# Fitting a nanobody to integration host factor subunit beta

How does a binder grip a surface where opposite charges sit side by side, next to oily side chains and exposed backbone? A charge that suits one neighbor may repel another, and covering a polar group costs it the company of water. This is the problem a nanobody faces on integration host factor subunit beta.

Target sequence: MTKADIVDQIAERTGLTKKDVAETVDSFLNAVARALANGHHIEIRGFGTFRVKDRKSRIARNPRTGEAVPVPPRKVPVFKVSKELKDMVAQG

Starting nanobody: QVQLQESGGGLVQAGGSLRLSCAVSGITDGFNAVYWYRQAPGKQRELVAIILGFGASNYADSAKGRFTISRDNTKNTVYLQMDNLKPEDTAVYYCNARVDEEDYWGQGTQVTVSS

This is the structural model for those sequences.
Amino acid sequence: MTKADIVDQIAERTGLTKKDVAETVDSFLNAVARALANGHHIEIRGFGTFRVKDRKSRIARNPRTGEAVPVPPRKVPVFKVSKELKDMVAQG
Amino acid sequence: QVQLQESGGGLVQAGGSLRLSCAVSGITDGFNAVYWYRQAPGKQRELVAIILGFGASNYADSAKGRFTISRDNTKNTVYLQMDNLKPEDTAVYYCNARVDEEDYWGQGTQVTVSS
């Protein structure tokens, strides 16, 4: 199942055009991405939470030479599924 | 404060229909999910249907094709439409609302299906 399949289903169910639905779906995804890039968390009740985690810097080693290779700190986006969505998928 | 009121239970003949209601009050931003459970005498409580706050729903196998969970978008009220009822559907039906990771329970409504 792709984004295009989801857009088609929404358009059929709502009576909105595929173009309007596609633009709205893209705008939602863009809003989520911008919020995460700005360090915000997004809670969608009953669905889950989009969060940003800090991954601290570390030193890795080249396994062939033993040379230290720095890995810089980075922010990592994650999604945490709600209990309610888990319950729905498990049927109980 | 959050309160739940179930209604719509009663006595019905096999093959009949009932519509249960779960009115959720005291909330500002809606609920995360509403669950319908049932418990027959001498049996464990079982999940019958679930609806998420944004409308997605699912059912236990025993309820599929006969029961429909829905909500009124203008009210925080969830319904369980029960069609083609059977004597084995006889139970106390409970709604459970999850709001901001807190669970709230109604007192239950009796459904009795006679043959």

All structures and binding effects here are calculated, not measured. Numbering runs sequentially along each chain, with no antibody scheme.

At the start, the nanobody's CDR1 and CDR3 loops meet target Arg45 and Glu84, with CDR1 also reaching Asp87. CDR2 lies across target Gly46, Phe47, Leu85 and Met88. Each step makes two substitutions in the working design, the best nanobody so far, and is compared with it.

## The Arg45 loop and the charged helix

Problem: What happens with arginine in place of Asp29 in CDR1 and tyrosine in place of Phe54 in CDR2?

Solution: Predicted binding is improved, and both substitutions enter the working design. Tyr54 keeps the ring contact with target Gly46 and Phe47 and adds a hydrogen bond to the Gly46 backbone, plausibly through its hydroxyl. Position 29 trades a salt bridge with target Arg45 for a backbone hydrogen bond, still resting against that residue. Either change could account for the gain.

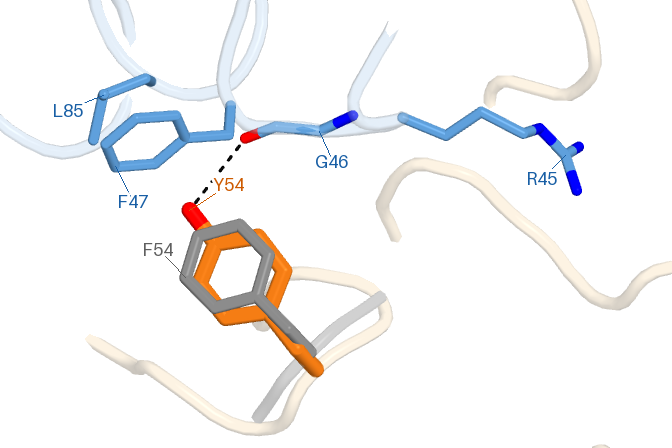
Tyrosine in place of Phe54 near target Arg45, Gly46, Phe47 and Leu85, with the old side chain gray, the new one orange and target residues blue. The close-ups each come from a single predicted structure, whose polar contacts are dashed; the text counts only contacts that most of the models share.

Problem: How does the design respond to arginine in place of Tyr59 in CDR2 and lysine in place of Arg98 in CDR3?

Solution: Predicted binding is essentially unchanged, so the working design stays. Lys98 preserves the salt bridge to target Glu84 while losing contact with the similarly charged Lys83. Either residue at 59 only grazes target Gln91.

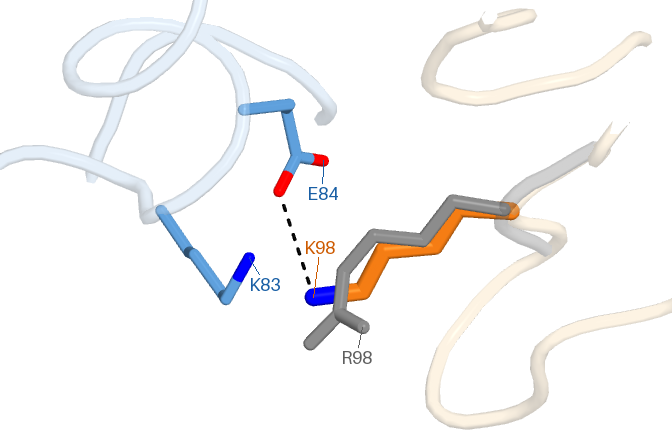
Lysine in place of Arg98, beside target Lys83 and Glu84.

Problem: What about glutamine in place of Arg29 and tryptophan in place of Arg98?

Solution: The predicted effect is strongly negative, and no reliable bound structure emerges. Tryptophan cannot form the salt bridge with target Glu84, a likely cost, though changing the residue against target Arg45 may also contribute.

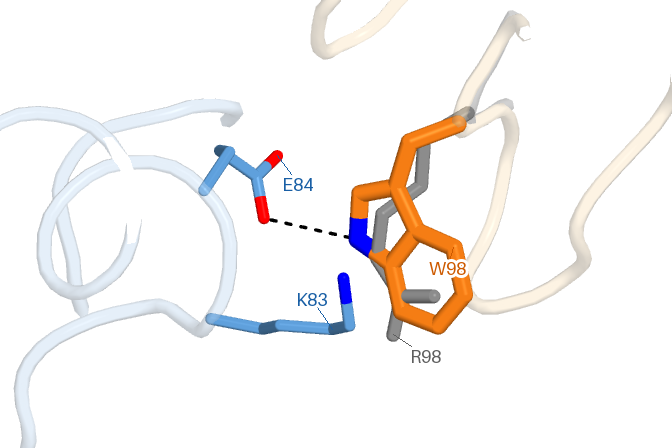
Tryptophan in place of Arg98, with target Lys83 and Glu84.

Problem: What follows from lysine in place of Tyr35 in CDR1 and glycine in place of Ser57 in CDR2?

Solution: This is a poorer predicted binder. Tyr35 lies against target Asp87 and hydrogen-bonds to it. Lys35 makes a salt bridge instead, but brings positive charge near target Lys83, which may offset the attraction. Gly57, like serine, scarcely reaches target Met88, and nanobody Asn58 loses its contact with target Gln91.

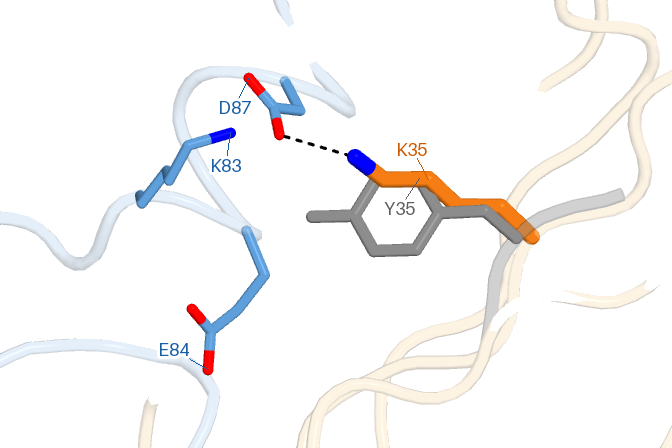
Lysine in place of Tyr35, among target Lys83, Glu84 and Asp87.

Problem: How do arginine in place of Tyr35 and histidine in place of Asn58 in CDR2 fare?

Solution: The calculation strongly disfavors them and settles on no dependable arrangement. Arginine may meet the same mixed charges as lysine did. Histidine, meanwhile, replaces an amide that hydrogen-bonds to the target's Met88 backbone and touches Gln91.

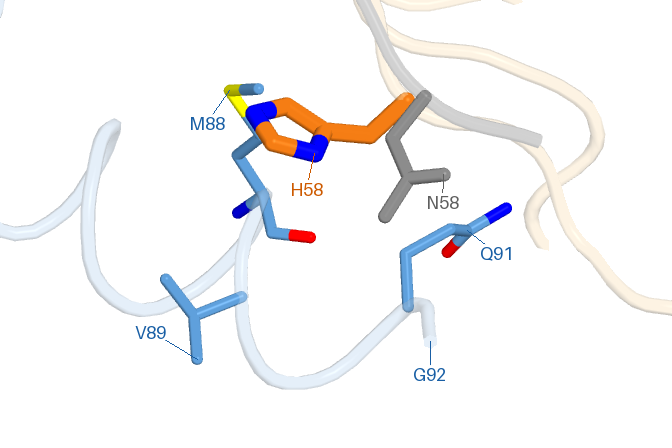
Histidine in place of Asn58, overlaid on the earlier design's pose, with target Met88, Val89, Gln91 and Gly92.

## Around target Gly46 and Asp87

Problem: What comes of asparagine in place of Tyr54 and proline in place of Ser57?

Solution: Predicted binding is sharply reduced, with no trustworthy complex to inspect. Asparagine can make hydrogen bonds but lacks the broad ring that covers target Gly46 and Phe47. Proline restricts the backbone and might also distort CDR2.

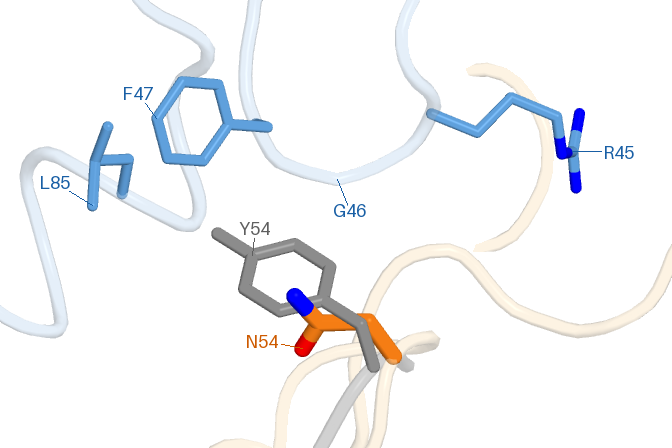
Asparagine in place of Tyr54, near target Arg45, Gly46 and Phe47.

Problem: What is the effect of histidine in place of Arg29 and glycine in place of Tyr54?

Solution: The pair is computed to be unfavorable. Gly54, without a side chain, keeps no stable contact with the target. His29 still leans on target Arg45 but loses the backbone hydrogen bond, and nanobody Gly30 and Asn32 lose their bonds to Arg45 too. The hold on this whole loop appears to loosen.

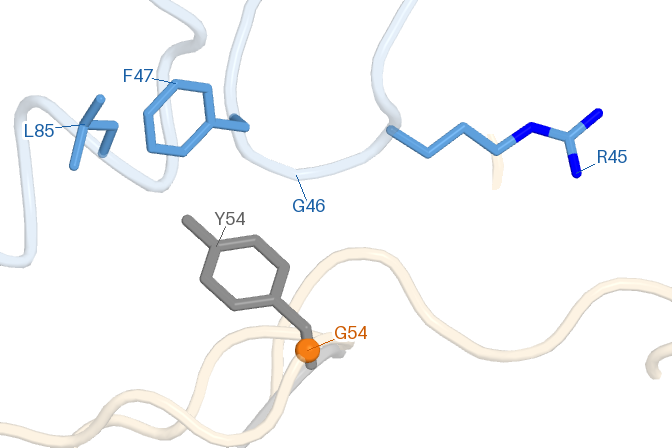
Glycine in place of Tyr54, near target Arg45, Gly46 and Phe47.

Problem: What do glycine in place of Phe31 in CDR1 and tryptophan in place of Tyr35 do?

Solution: They give a much poorer predicted binder, whose placement is uncertain. Tryptophan is bulkier than tyrosine and positions its hydrogen-bond donor differently, which may not suit target Asp87. Phe31 only brushes target Arg45, but glycine there could make CDR1 floppier.

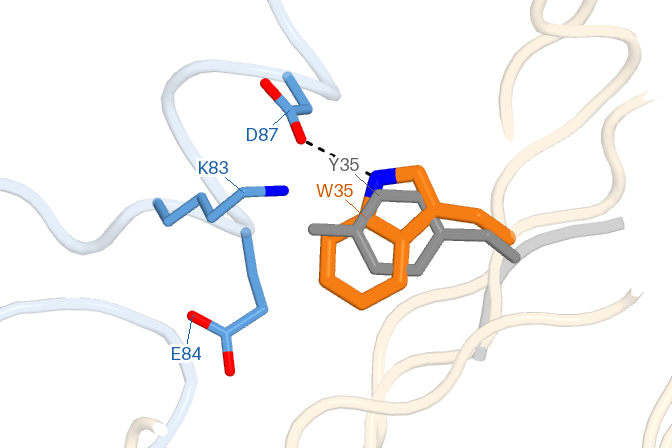
Tryptophan in place of Tyr35, with target Lys83, Glu84 and Asp87.

Problem: And leucine in place of both Arg29 and Tyr35?

Solution: The predicted effect is heavily negative, and no convincing binding mode is found. Leucine's side chain cannot hydrogen-bond to target Asp87, and position 29 also faces a charged residue, target Arg45. Hydrocarbon is plausibly a poor partner at one or both spots.

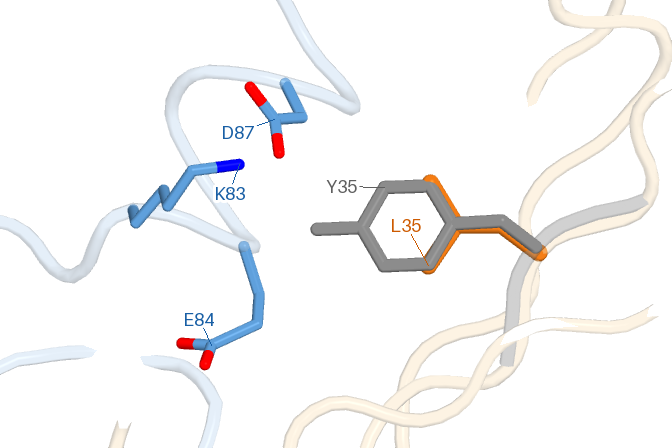
Leucine in place of Tyr35, laid onto the earlier design's pose, with target Lys83, Glu84 and Asp87.

Problem: What results from leucine in place of Tyr54 and glutamate in place of Arg98?

Solution: Predicted binding is greatly reduced, and the nanobody cannot be placed with confidence. Glu98 would turn an attraction to target Glu84 into a repulsion. Leu54 stays oily but gives up the flat ring and hydroxyl that tyrosine offers target Gly46.

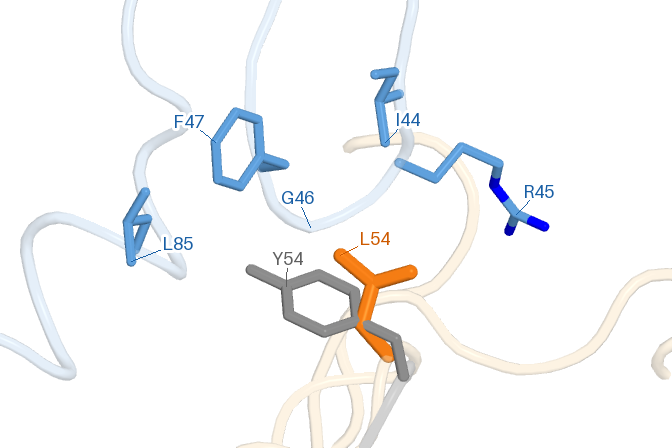
Leucine in place of Tyr54, superimposed on the earlier design's pose, near target Ile44, Arg45, Gly46 and Phe47.

## CDR2 between Arg45 and the helix end

Problem: How does CDR2 take asparagine in place of Gly53 and serine in place of Asn58?

Solution: The calculation favors this pair, and both join the working design. Gly53 has no lasting target contact, whereas Asn53 lies against target Arg45 and hydrogen-bonds to its backbone. Ser58 gives up the bond to the target's Met88 backbone but still touches that residue and bonds to Gln91. Nanobody Ile50 now reaches Gln91 as well. The benefit may come from either end of the loop.

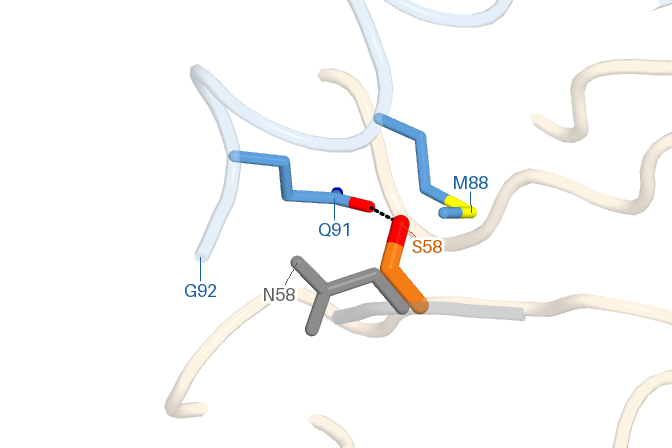
Serine in place of Asn58, by target Met88, Gln91 and Gly92.

Problem: What happens with serine in place of Tyr59 and histidine in place of Arg98?

Solution: Predicted binding is reduced. Position 59 now has a backbone hydrogen bond to target Gln91, which serine retains. Histidine, mostly neutral, offers target Glu84 a hydrogen bond where arginine has a salt bridge. Nanobody Asn32 also loses its bond to Glu84 and its packing against target Arg45. Since lysine was tolerated at 98, the missing charge is a reasonable suspect.

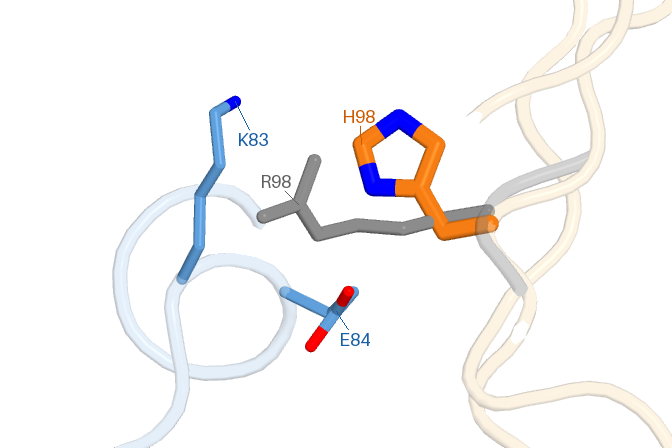
Histidine in place of Arg98, beside target Lys83 and Glu84.

Problem: What about glutamine in place of Tyr54 and leucine in place of Ser58?

Solution: This variant is disfavored by the calculation. Gln54 bonds to the target's Arg45 backbone but leaves Gly46 and Phe47. Leu58 touches target Met88, Gln91 and Gly92, yet lacks serine's hydrogen bond. Nanobody Asn32 loses the same contacts as in the previous step, and Ile50 slips off Gln91.

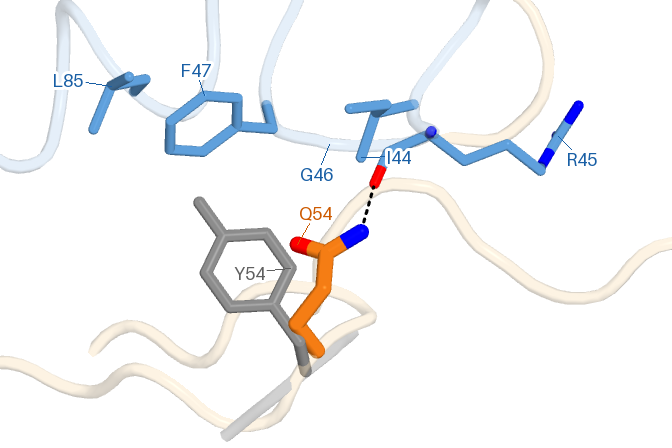
Glutamine in place of Tyr54, near target Ile44, Arg45, Gly46 and Phe47.

Problem: How do asparagine in place of Leu52 in CDR2 and threonine in place of Tyr59 fare?

Solution: The predicted effect is negative. Leu52 nestles against target Glu84, Leu85 and Met88, while polar Asn52 keeps only Met88, probably a poor match for this largely oily patch. Thr59 loses the backbone bond to target Gln91, though nanobody Ser58 gains one. The nanobody's Asn32 bond to Glu84 and Ile50 contact with Gln91 also disappear.

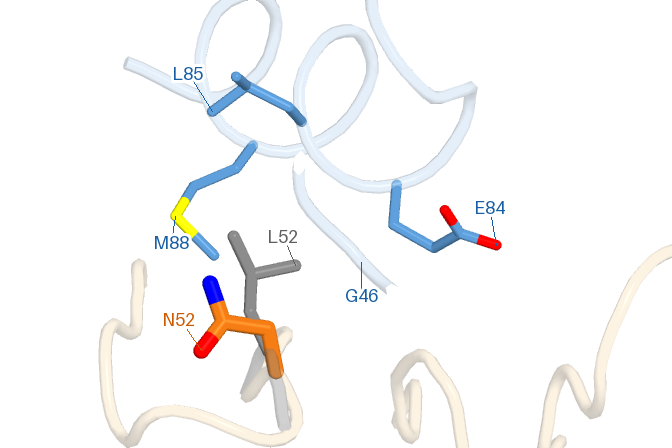
Asparagine in place of Leu52, among target Gly46, Glu84, Leu85 and Met88.

## CDR1 and the edges of CDR2

Problem: What does CDR1 make of aspartate in place of both Arg29 and Asn32?

Solution: The result is a poorer predicted binder. Neutral Asn32 hydrogen-bonds to both target Arg45 and Glu84. Asp32 gains a salt bridge with the first but sets negative charge beside the second. Asp29 keeps the backbone bond to Arg45, but loses the packing there and the salt bridge that Arg29 by now makes with target Glu43. Relieving like-charge encounters at nanobody positions 29 and 100 apparently does not compensate.

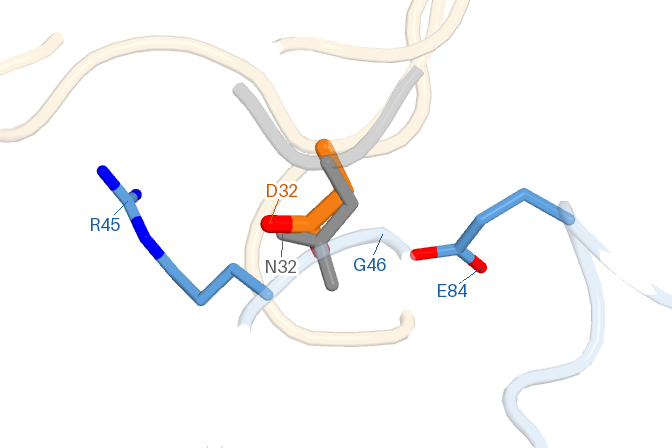
Aspartate in place of Asn32, with target Arg45, Gly46 and Glu84.

Problem: What follows from tryptophan in place of Phe31 and isoleucine in place of Ser57?

Solution: The pair is computed to be favorable and is carried into the working design. The contacts do not explain why. Trp31 has no consistent target contact, Ile57 only skims target Met88, and nanobody Tyr59 loses its backbone bond to target Gln91. An effect on loop shape is possible.

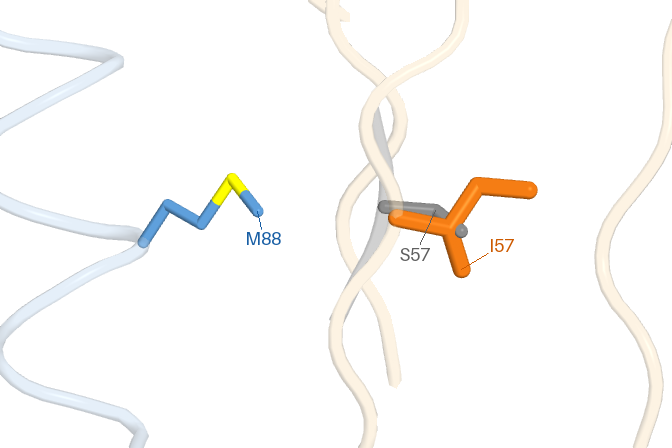
Isoleucine in place of Ser57, near target Met88.

Problem: What is the effect of glutamate in place of Tyr54 and threonine in place of Ile57?

Solution: Predicted binding is reduced by a wide margin. Glu54 abandons target Gly46 and Phe47 for Ile44 and a bond to the Arg45 backbone. Nanobody Asn53 loses its own bond to that backbone, and Asn32 loses its Arg45 packing and Glu84 bond. Thr57 remains at the fringe of target Met88, so position 54 is the likelier cause.

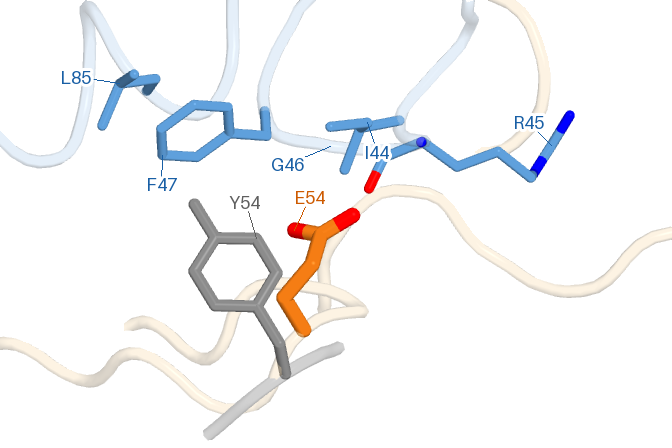
Glutamate in place of Tyr54, near target Ile44, Arg45, Gly46 and Phe47.

## What this target wants

The best design carries Arg29, Trp31, Asn53, Tyr54, Ile57 and Ser58. It is a far better predicted binder than the starting nanobody, although confidence in its modelled interface is only moderate.

Final nanobody: QVQLQESGGGLVQAGGSLRLSCAVSGITRGWNAVYWYRQAPGKQRELVAIILNYGAISYADSAKGRFTISRDNTKNTVYLQMDNLKPEDTAVYYCNARVDEEDYWGQGTQVTVSS

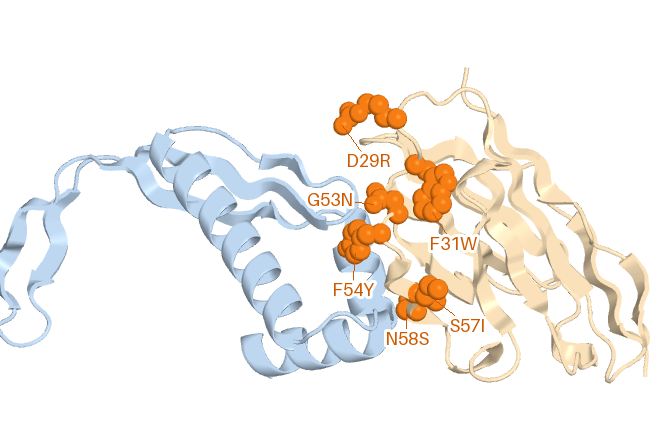
The final complex, with the target pale blue, the nanobody pale orange and side chains that differ from the start as orange spheres.

Because substitutions come in pairs, preferences at single positions are inferences. Along the target's Arg45 loop, the predictions favor hydrogen bonds to the backbone from nanobody Arg29, Gly30, Asn53 and Tyr54, with an aromatic ring at 54 covering Gly46 and Phe47. Salt bridges join nanobody Arg29 to target Glu43 and nanobody Asp100 to target Arg45.

On the helix, they favor arginine or lysine at 98 for target Glu84, neutral Asn32 between target Arg45 and Glu84, and Tyr35 for target Asp87. Oily Ile50 and Leu52 cover target Met88, with small, polar Ser58 alongside. Trp31 and Ile57 are favored together, for reasons that remain unclear.

The predictions argue against removing the ring at 54, the positive charge at 98 or the hydrophobic side chain at 52, and against replacing Tyr35. They also discourage adding a charge at 32 or 35, where a new salt bridge comes with a like-charged neighbor.